The surface this nanobody covers is mostly helical, with a patch of apolar and aromatic side chains bordered by charged ones. It belongs to a LysR-type helix-turn-helix domain protein from Halomonas. Every complex described here is a computer model, and every binding outcome is a prediction drawn from those models, with nothing measured.

Target sequence: MRAEQVQAFIDVTEHGSFAAAARHTGLKRSTLSAAVNALEDSLGVALFERSGNSLTLTAVGDSVLPDCYRLLTSVSRIKKHCHQHLQGVESQLELPAMTPCPKCFGAR

Starting nanobody: QVQLQESGGGLVQAGGSLRLSCAASGNSSSINGMGWYRQAPGKEREFVAGIFYRYPDYADSVKGRFTISRDNAKNTVYLQMNSLKPEDTAVYYCAAFSIRSYEEYWGQGTQVTVSS

The two are predicted to dock like this:
């Protein structure tokens, strides 16, 4: 499981289709599809229902989506902290930052 | 750059209601989550409510009384505050987060005063 695969899952979810997500991200539709398929393979579950005319989350996909936001928010914080350190602004860490599920991150 | 504009604050009696609004403008299509923090005099800024996609979350002190919602077409987040208490008196700040750009944005704040 890789952060870019989780990001692709979020992008497709937020935009409602692989085509719309591709347009908004500038990625190829096939790149997003491959990333989501790789995520599903590594997790051993389907995250989207593929039946019918519309894209919908599976029950598992809906249940893990808050954790996916939490993961990507943590990745963002790590990167921001490192960039601020290199610029000499270590005291401006994003704390207490808004998170998708403050209680799901333990202490806050 | 994203700019946040709060509105809807004011003076209200205990037990009353207010609705806060925060509109995001500028390069706002990259915003993944929006929410509200508050700061009472002499206290640290604390989380009130936030929403990523369709997943709202609330501080324990406001659960059941406050409702956050988001209109993605207008890039606007709302905070419906019901059953207000004097301890809800604070400056309420809108916040927005972009995961891809690792940026957080803050509004100027709007005063909410709840009289007993």
């Amino acid at each position: 499981m890789r952060a870019e695969q989780v990001q692709a899952f979020i992008d497709v979810t937020e935009h409602g289709s692989f085509a719309a997500a591709a347009r908004h991200t500038g990625l190829k539709r096939s790149t997003l599809s491959a990333a989501v398929n790789a995520l599903e393979d590594s997790l051993g579950v389907a995250l989207f229902e593929r039946s019918g005319n519309s894209l919908t989350l599976t029950a598992v996909g809906d249940s893990v989506l808050p954790d996916c936001y939490r993961l990507l928010t943590s990745v963002s914080r790590i990167k921001k902290h490192c960039h601020q350190h290199l610029q000499g602004v270590e005291s401006q860490l994003e704390l207490p930052a808004m998170t998708p599920c403050p209680k799901c991150f333990g202490a806050r | 750059q994203v700019q946040l504009q709060e509105s809807g604050g004011g003076l209200v009696q205990a037990g009353g209601s207010l609705r806060l609004s925060c509109a995001a403008s500028g390069n706002s299509s990259s915003i993944n989550g929006m929410g509200w923090y508050r700061q009472a005099p002499g206290k640290e800024r604390e989380f009130v409510a936030g929403i990523f996609y369709r997943y709202p979350d609330y501080a324990d002190s406001v659960k059941g009384r406050f409702t956050i919602s988001r209109d993605n077409a207008k890039n606007t987040v709302y905070l419906q505050m019901n059953s207000l208490k004097p301890e809800d008196t604070a400056v309420y700040y809108c916040a927005a987060f972009s995961i891809r750009s690792y940026e957080e944005y803050w509004g100027q704040g709007t005063q909410v005063t709840v009289s007993s």

Numbering runs sequentially along each chain, without an antibody scheme. At the start, the binder's CDR2 lies over target Leu65, Pro66 and Tyr69, with its Arg54 paired to target Asp62. CDR3 runs along target Leu72, Ser76 and Lys79, and its Arg100 and Glu104 form salt bridges to target Asp11 and Lys80, respectively. Each variant mutates the incumbent, the best design so far, and its mutations carry forward only if it takes over that role.

The F52G, D57E, Y102E variant is predicted to lose much of its affinity. The mutations strip the CDR2 ring that rests on target Tyr69, lengthen an acid beside target Pro102, and replace the CDR3 ring lying along target Ser76, Lys79, Lys80 and His83. No reliable complex emerges, so lost aromatic packing is only a plausible cause.

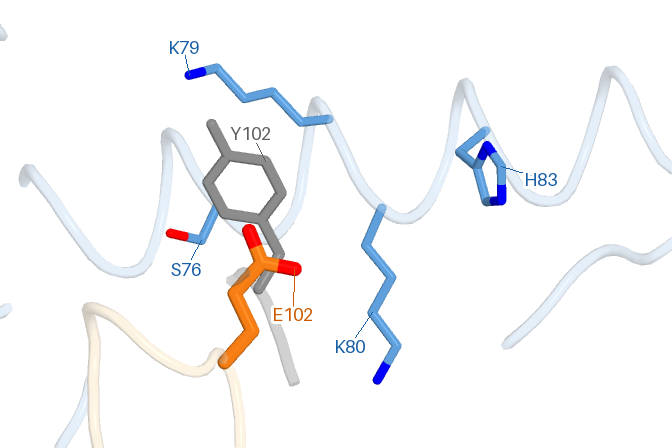
Y102E beside target Ser76, Lys79, Lys80 and His83, with the old side chain gray, the new one orange and target residues blue. Throughout, dashed lines are the polar contacts of just the one model drawn; a bond that most other predictions lack is treated as absent in the text.

With F52M, Y55I, F97I and R100Y, the binder likely ranks far below the incumbent. Binder Phe52 and Tyr55 give up the rings that meet target Tyr69, and tyrosine cannot reproduce Arg100's salt bridge to target Asp11. Binder Phe97 has no stable contact to lose. The model finds no dependable placement, and the blame cannot be divided.

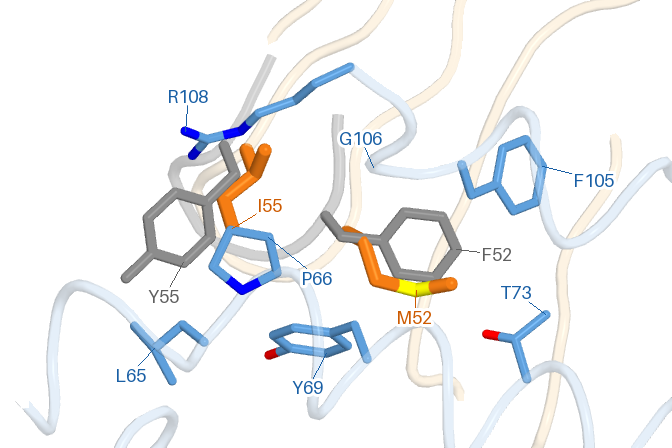
Y55I and F52M near target Leu65, Pro66, Tyr69 and Thr73.

Combining G33I, Y53H, A95L and F97L gives a binder that is likely much looser. Of these positions, only Tyr53 in CDR2 holds the target steadily, at Thr13, Glu14, Leu65 and Tyr69. A smaller, more polar histidine may fill that site poorly, but the docking is too uncertain to separate this from the other mutations.

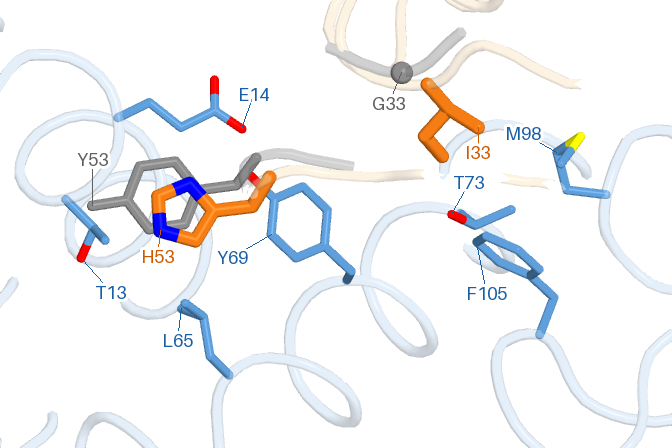
Y53H and G33I with target Thr13, Glu14, Leu65 and Tyr69.

For I51W alone, the predicted verdict is strongly unfavorable. Binder Ile51 makes no lasting target contact, so contacts do not explain why a credible binding mode disappears. This position usually points into a nanobody's core, where tryptophan could displace the neighboring CDR2 residues.

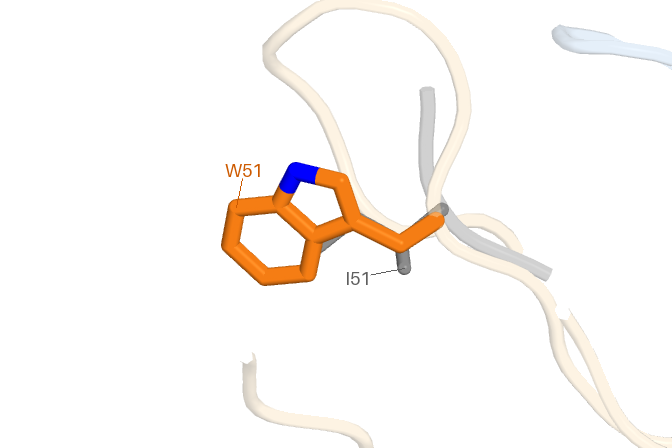
I51W laid onto the earlier design's pose, with no target residue close enough to draw.

Y55N is predicted to be roughly binding-neutral. In CDR2, Tyr55 hydrogen-bonds to target Asp62, including its backbone, and packs against target Leu65, Pro66 and Tyr69, whereas asparagine only grazes the leucine and proline. The binder shifts, losing Arg54's salt bridge and framework Phe47's contact with target Pro102, while its Phe52 and Ile99 reach target Thr73 and its Glu104 meets target Met98. These gains may offset the losses. The starting design stays.

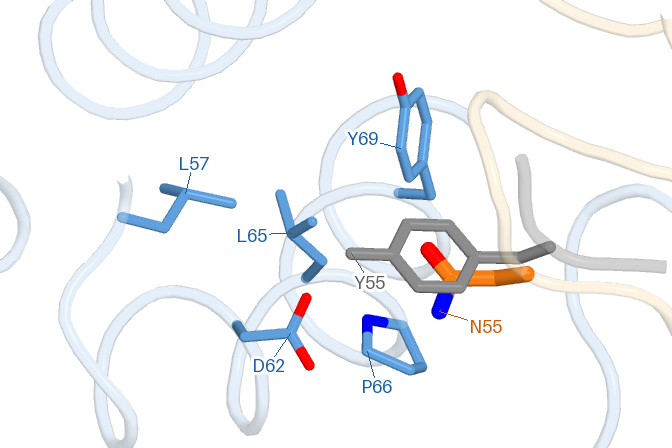
Y55N beside target Asp62, Leu65, Pro66 and Tyr69.

The predicted outcome for G35W, Y53M and F97Q, measured against the incumbent, is a large loss. Flexible methionine replaces the binder's Tyr53 ring between target Thr13 and Tyr69. The other mutations add bulk and polarity at positions with no regular target contact, and could disturb the nanobody itself. With no trustworthy complex, both explanations stay open.

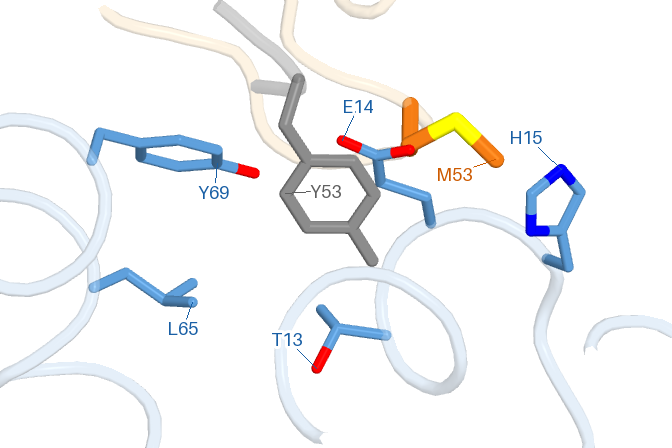
Y53M among target Thr13, Glu14, Leu65 and Tyr69.

The Y55R, D57F, F97Y variant is expected to lose affinity sharply and has no well-defined pose. Arginine might pair with target Asp62, but it also brings a charge to apolar target Leu65 and Pro66. Meanwhile, binder position 57 turns from acid to aromatic near target Pro102, and position 97 gains a hydroxyl away from any steady contact. No single cause stands out.

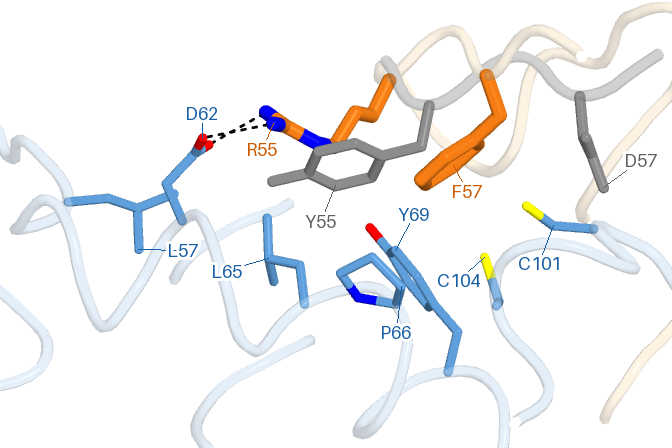
Y55R and D57F with target Asp62, Leu65, Pro66, Tyr69 and Cys101.

With Y55F, the binder likely ranks above the incumbent, and replaces it. Removing the hydroxyl ends the hydrogen bonds to target Asp62, but the ring stays on target Leu65, Pro66 and Tyr69. Binder Phe52 and Phe97 now reach target Thr73, and binder Asp57 meets target Cys101, while binder Phe47 leaves target Pro102. Together with Y55N, this suggests that the hydrogen bonds are dispensable and that a purely apolar ring suits the patch best, perhaps because it has no polar group to strip of water.

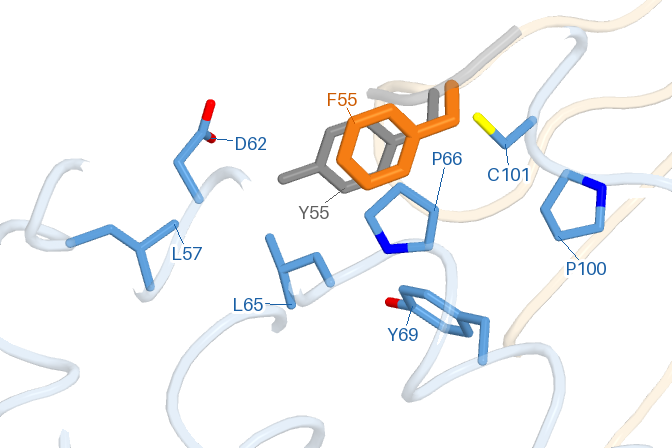
Y55F against target Asp62, Leu65, Pro66 and Tyr69.

I31V leaves the binder likely on par with the incumbent, which now carries Phe55. This CDR1 side chain has no persistent target contact before or after, so trimming one carbon appears to matter little. Ile31 is retained.

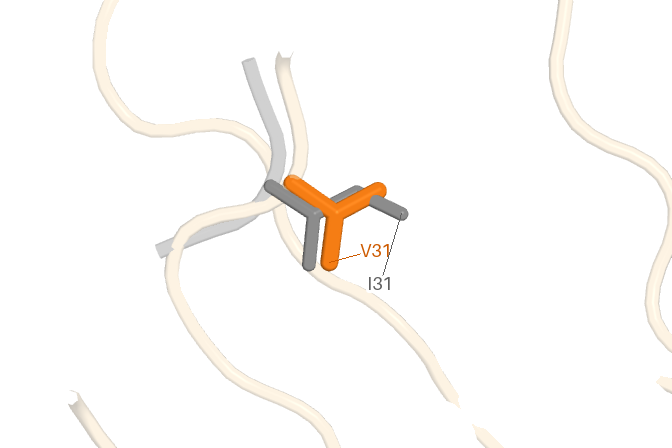
I31V, with no target residue near enough to draw.

For F52M, Y53P, F97W and Y102M, the predicted verdict is heavily unfavorable. The binder loses the rings of Phe52 and Tyr53 from target Tyr69 and that of Tyr102 from target Lys79 and Lys80, while Phe97 grows larger against target Thr73 and Ser76. Proline may also distort CDR2. The model cannot settle on a complex, and any of these changes could be responsible.

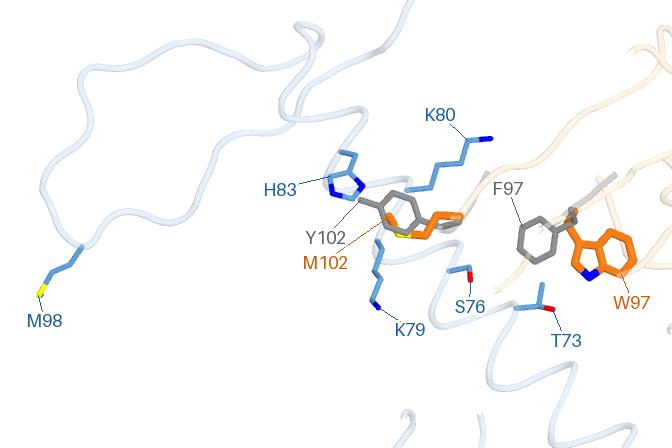
Y102M and F97W near target Thr73, Ser76, Lys79, Lys80 and His83.

The set F52Q, Y53K, D57Q and I99N is a large predicted loss for binding. Binder Phe52, Tyr53 and Ile99 all pack on target Tyr69, and all become polar or charged, while Asp57 loses its charge beside target Cys101. No convincing pose remains, plausibly because such side chains favor water over a hydrophobic patch.

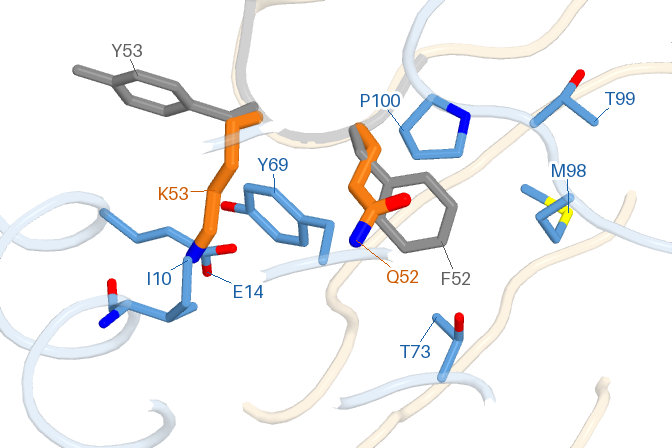
F52Q and Y53K laid onto the earlier design's pose, near target Ile10, Glu14, Tyr69 and Thr73.

The computed outcome for N32L, F52L, D57Q and Y102K is a steep loss against the incumbent. Leucine cannot make the side-chain hydrogen bond that CDR1's Asn32 could offer target Glu14, and it is no flat substitute for Phe52 on target Tyr69. Binder position 57 is again neutralized, and position 102 brings a positive charge toward target Lys79 and Lys80. Repulsion is a reasonable suspect, though there is no reliable structure to check.

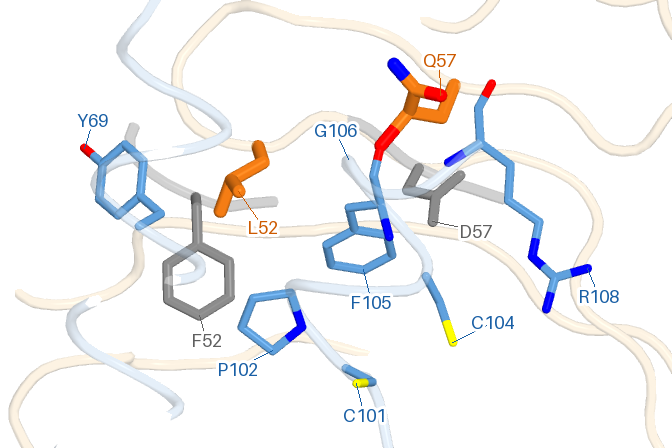
F52L and D57Q with target Tyr69, Cys101, Pro102 and Phe105.

The N32W, G33Y, R100P variant is predicted to lose a great deal of affinity. It docks in a shifted position, with binder Trp32 packing on target Ile10, Tyr69 and Leu72 in place of the hydrogen bond to Glu14. Binder Tyr33 finds no steady partner, and Pro100 merely brushes target Ser76, having given up arginine's contacts with target Gln7 and Asp11. Binder Tyr102 gains a hydrogen bond to target Arg77, but Tyr53 leaves target Glu14 and framework Tyr37 leaves target Ala97 and Met98. The new contacts apparently fail to repay the old ones.

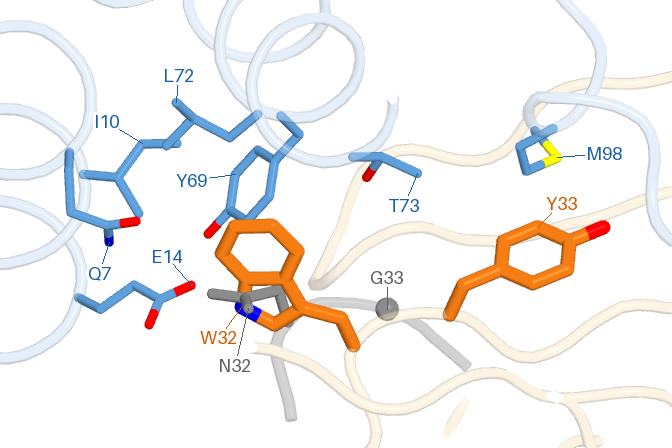
N32W and G33Y near target Ile10, Glu14, Tyr69 and Leu72.

With I31F, F52K and Y53F, the binder likely falls far below the incumbent. Position 31 gains bulk without a contact to build on, lysine replaces the ring on target Tyr69 and Thr73, and Tyr53 loses its hydroxyl near target Thr13 and Glu14. A charge on that apolar surface seems the likeliest problem, but the pose is too uncertain to confirm it.

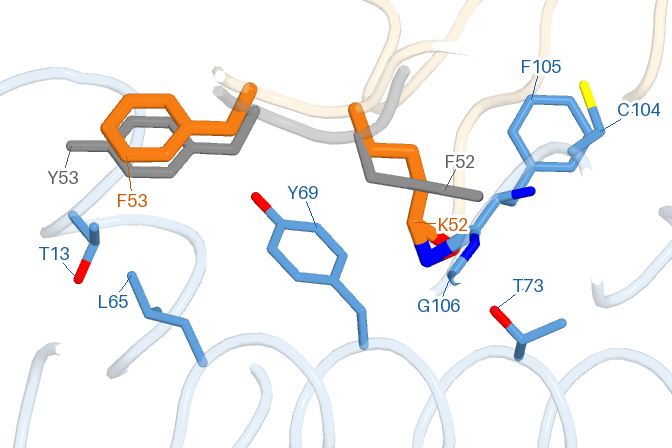
F52K and Y53F with target Thr13, Leu65, Tyr69 and Thr73.

Y53F, Y58H and R100E together give a binder that is likely far looser, with no dependable docking. Binder Tyr58 has no steady contact, and position 53 keeps its ring. The most drastic change is the charge reversal in CDR3, which puts an acid where arginine pairs with target Asp11. Repulsion would fit, although Y53F is not cleared.

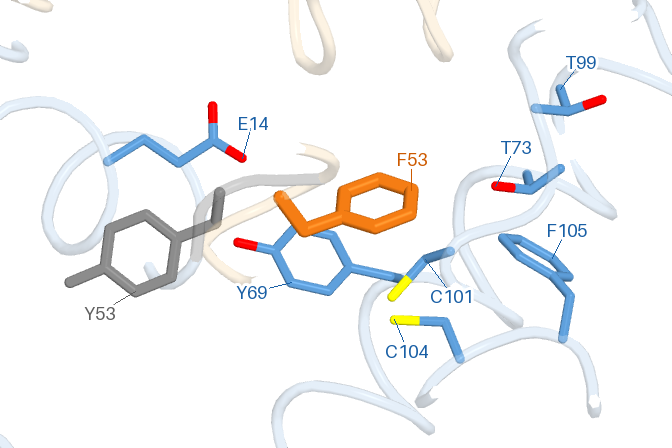
Y53F with target Glu14, Tyr69 and Thr73.

For F97L, I99F and Y102D, all in CDR3, the predicted verdict is favorable, and this variant becomes the incumbent. Binder Phe99 keeps isoleucine's packing on target Tyr69, Leu72 and Thr73, though the backbone hydrogen bond to Ser76 goes. Binder Asp102 trades tyrosine's broad contact for a salt bridge to target Lys79, while Leu97 only skims target Thr73 and Ser76. Binder Phe52 also leaves target Thr73, and Asp57 leaves target Cys101. A ring on the apolar patch and an acid by the lysines both make chemical sense, but neither is tested alone.

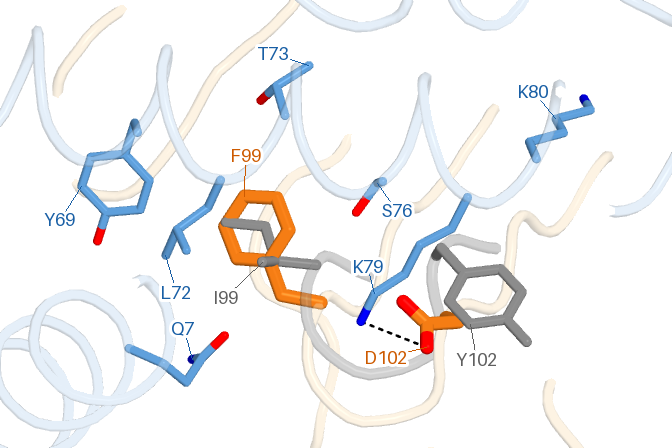
I99F and Y102D along target Tyr69, Leu72, Thr73, Ser76 and Lys79.

The set G33I, P56T, D57E and S98A is a predicted gain for binding and is carried forward. In CDR1, Ile33 packs on target Tyr69, where glycine has no side chain to offer. Binder Asp57 only grazes target Phe105 and Gly106, whereas the longer Glu57 forms a salt bridge with target Arg70. Binder positions 56 and 98 still lack steady contacts. As the pose shifts, binder Leu97 settles on target Thr73 and Asp102 hydrogen-bonds to target Ser76, while Phe55 leaves target Tyr69. The credit belongs to the group. G33I and D57E, like F97L, appear earlier in failing variants, so a poor combination need not condemn each of its mutations.

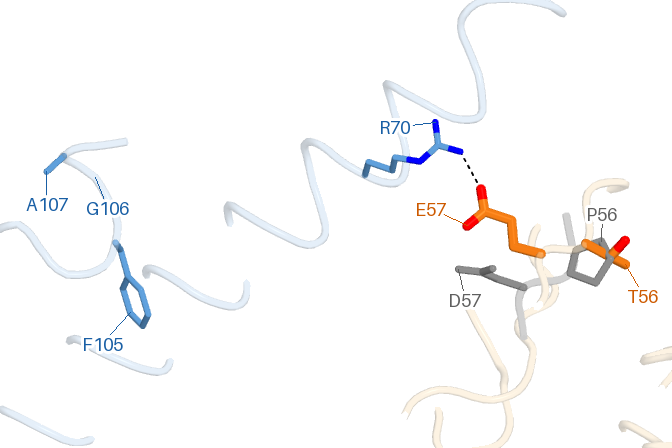
D57E and P56T near target Arg70, Phe105 and Gly106.

The predicted outcome for N32R, Y53K, F55D and L97F, relative to the incumbent, is a large loss. Charges replace the binder's rings on target Leu65, Pro66 and Tyr69, and the new aspartate would sit near target Asp62. Arginine might suit target Glu14, and phenylalanine has occupied binder position 97 before, so the lost CDR2 packing is the likelier cause. The model offers no firm placement to test that reading.

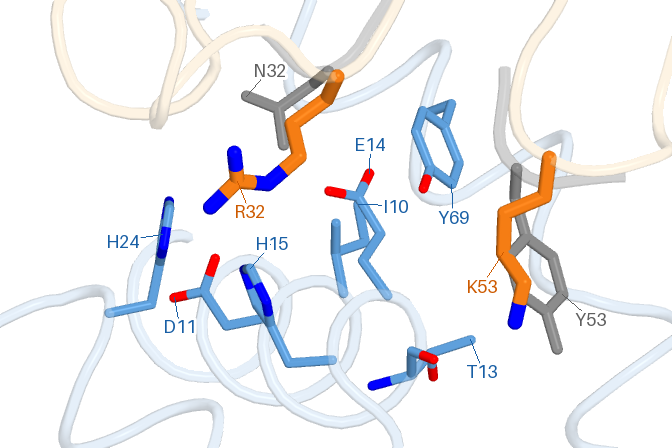
Y53K and N32R laid onto the earlier design's pose, near target Asp11, Thr13, Glu14 and Tyr69.

The best design overall carries G33I, Y55F, P56T, D57E, F97L, S98A, I99F and Y102D. It is predicted to bind far better than the start, through a confidently modeled interface.

Final nanobody: QVQLQESGGGLVQAGGSLRLSCAASGNSSSINIMGWYRQAPGKEREFVAGIFYRFTEYADSVKGRFTISRDNAKNTVYLQMNSLKPEDTAVYYCAALAFRSDEEYWGQGTQVTVSS

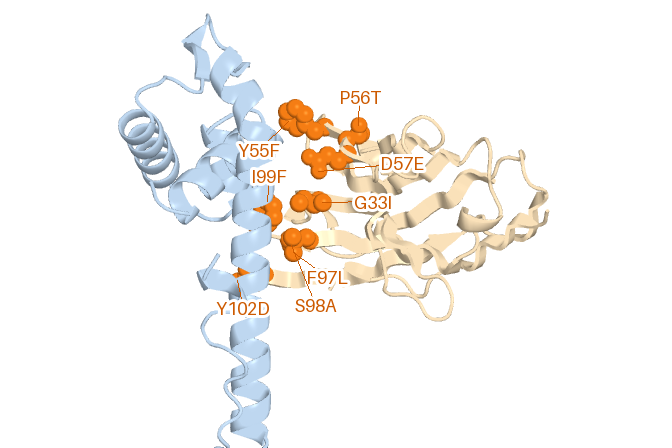
The whole final complex, with the target pale blue, the binder pale orange and side chains that differ from the start as orange spheres.

The predictions favor a hydrophobic center built around target Tyr69. Binder Ile33, Phe52, Tyr53 and Phe99 surround it, while Phe55 covers target Leu65 and Pro66 and Leu97 rests on target Thr73 and Ser76. Phenylalanine at 55 is the only improvement isolated by a single mutation. Phe52 and Tyr53 look worth keeping, since every variant that replaces either fares much worse, though always with other mutations present.

At the rim, the models favor complementary charge: binder Arg54 for target Asp62, Glu57 for Arg70, Arg100 for Glu4 and Asp11, Asp102 for Lys79, and Glu104 for Lys80. Binder Asn32 adds a hydrogen bond to target Glu14, and the backbone of binder Ser29 adds one to target His24. The predictions argue against placing charges on the apolar center, facing like charges at the rim, replacing binder Arg100, or forcing tryptophan into binder position 51, even though that position makes no steady contact with the target.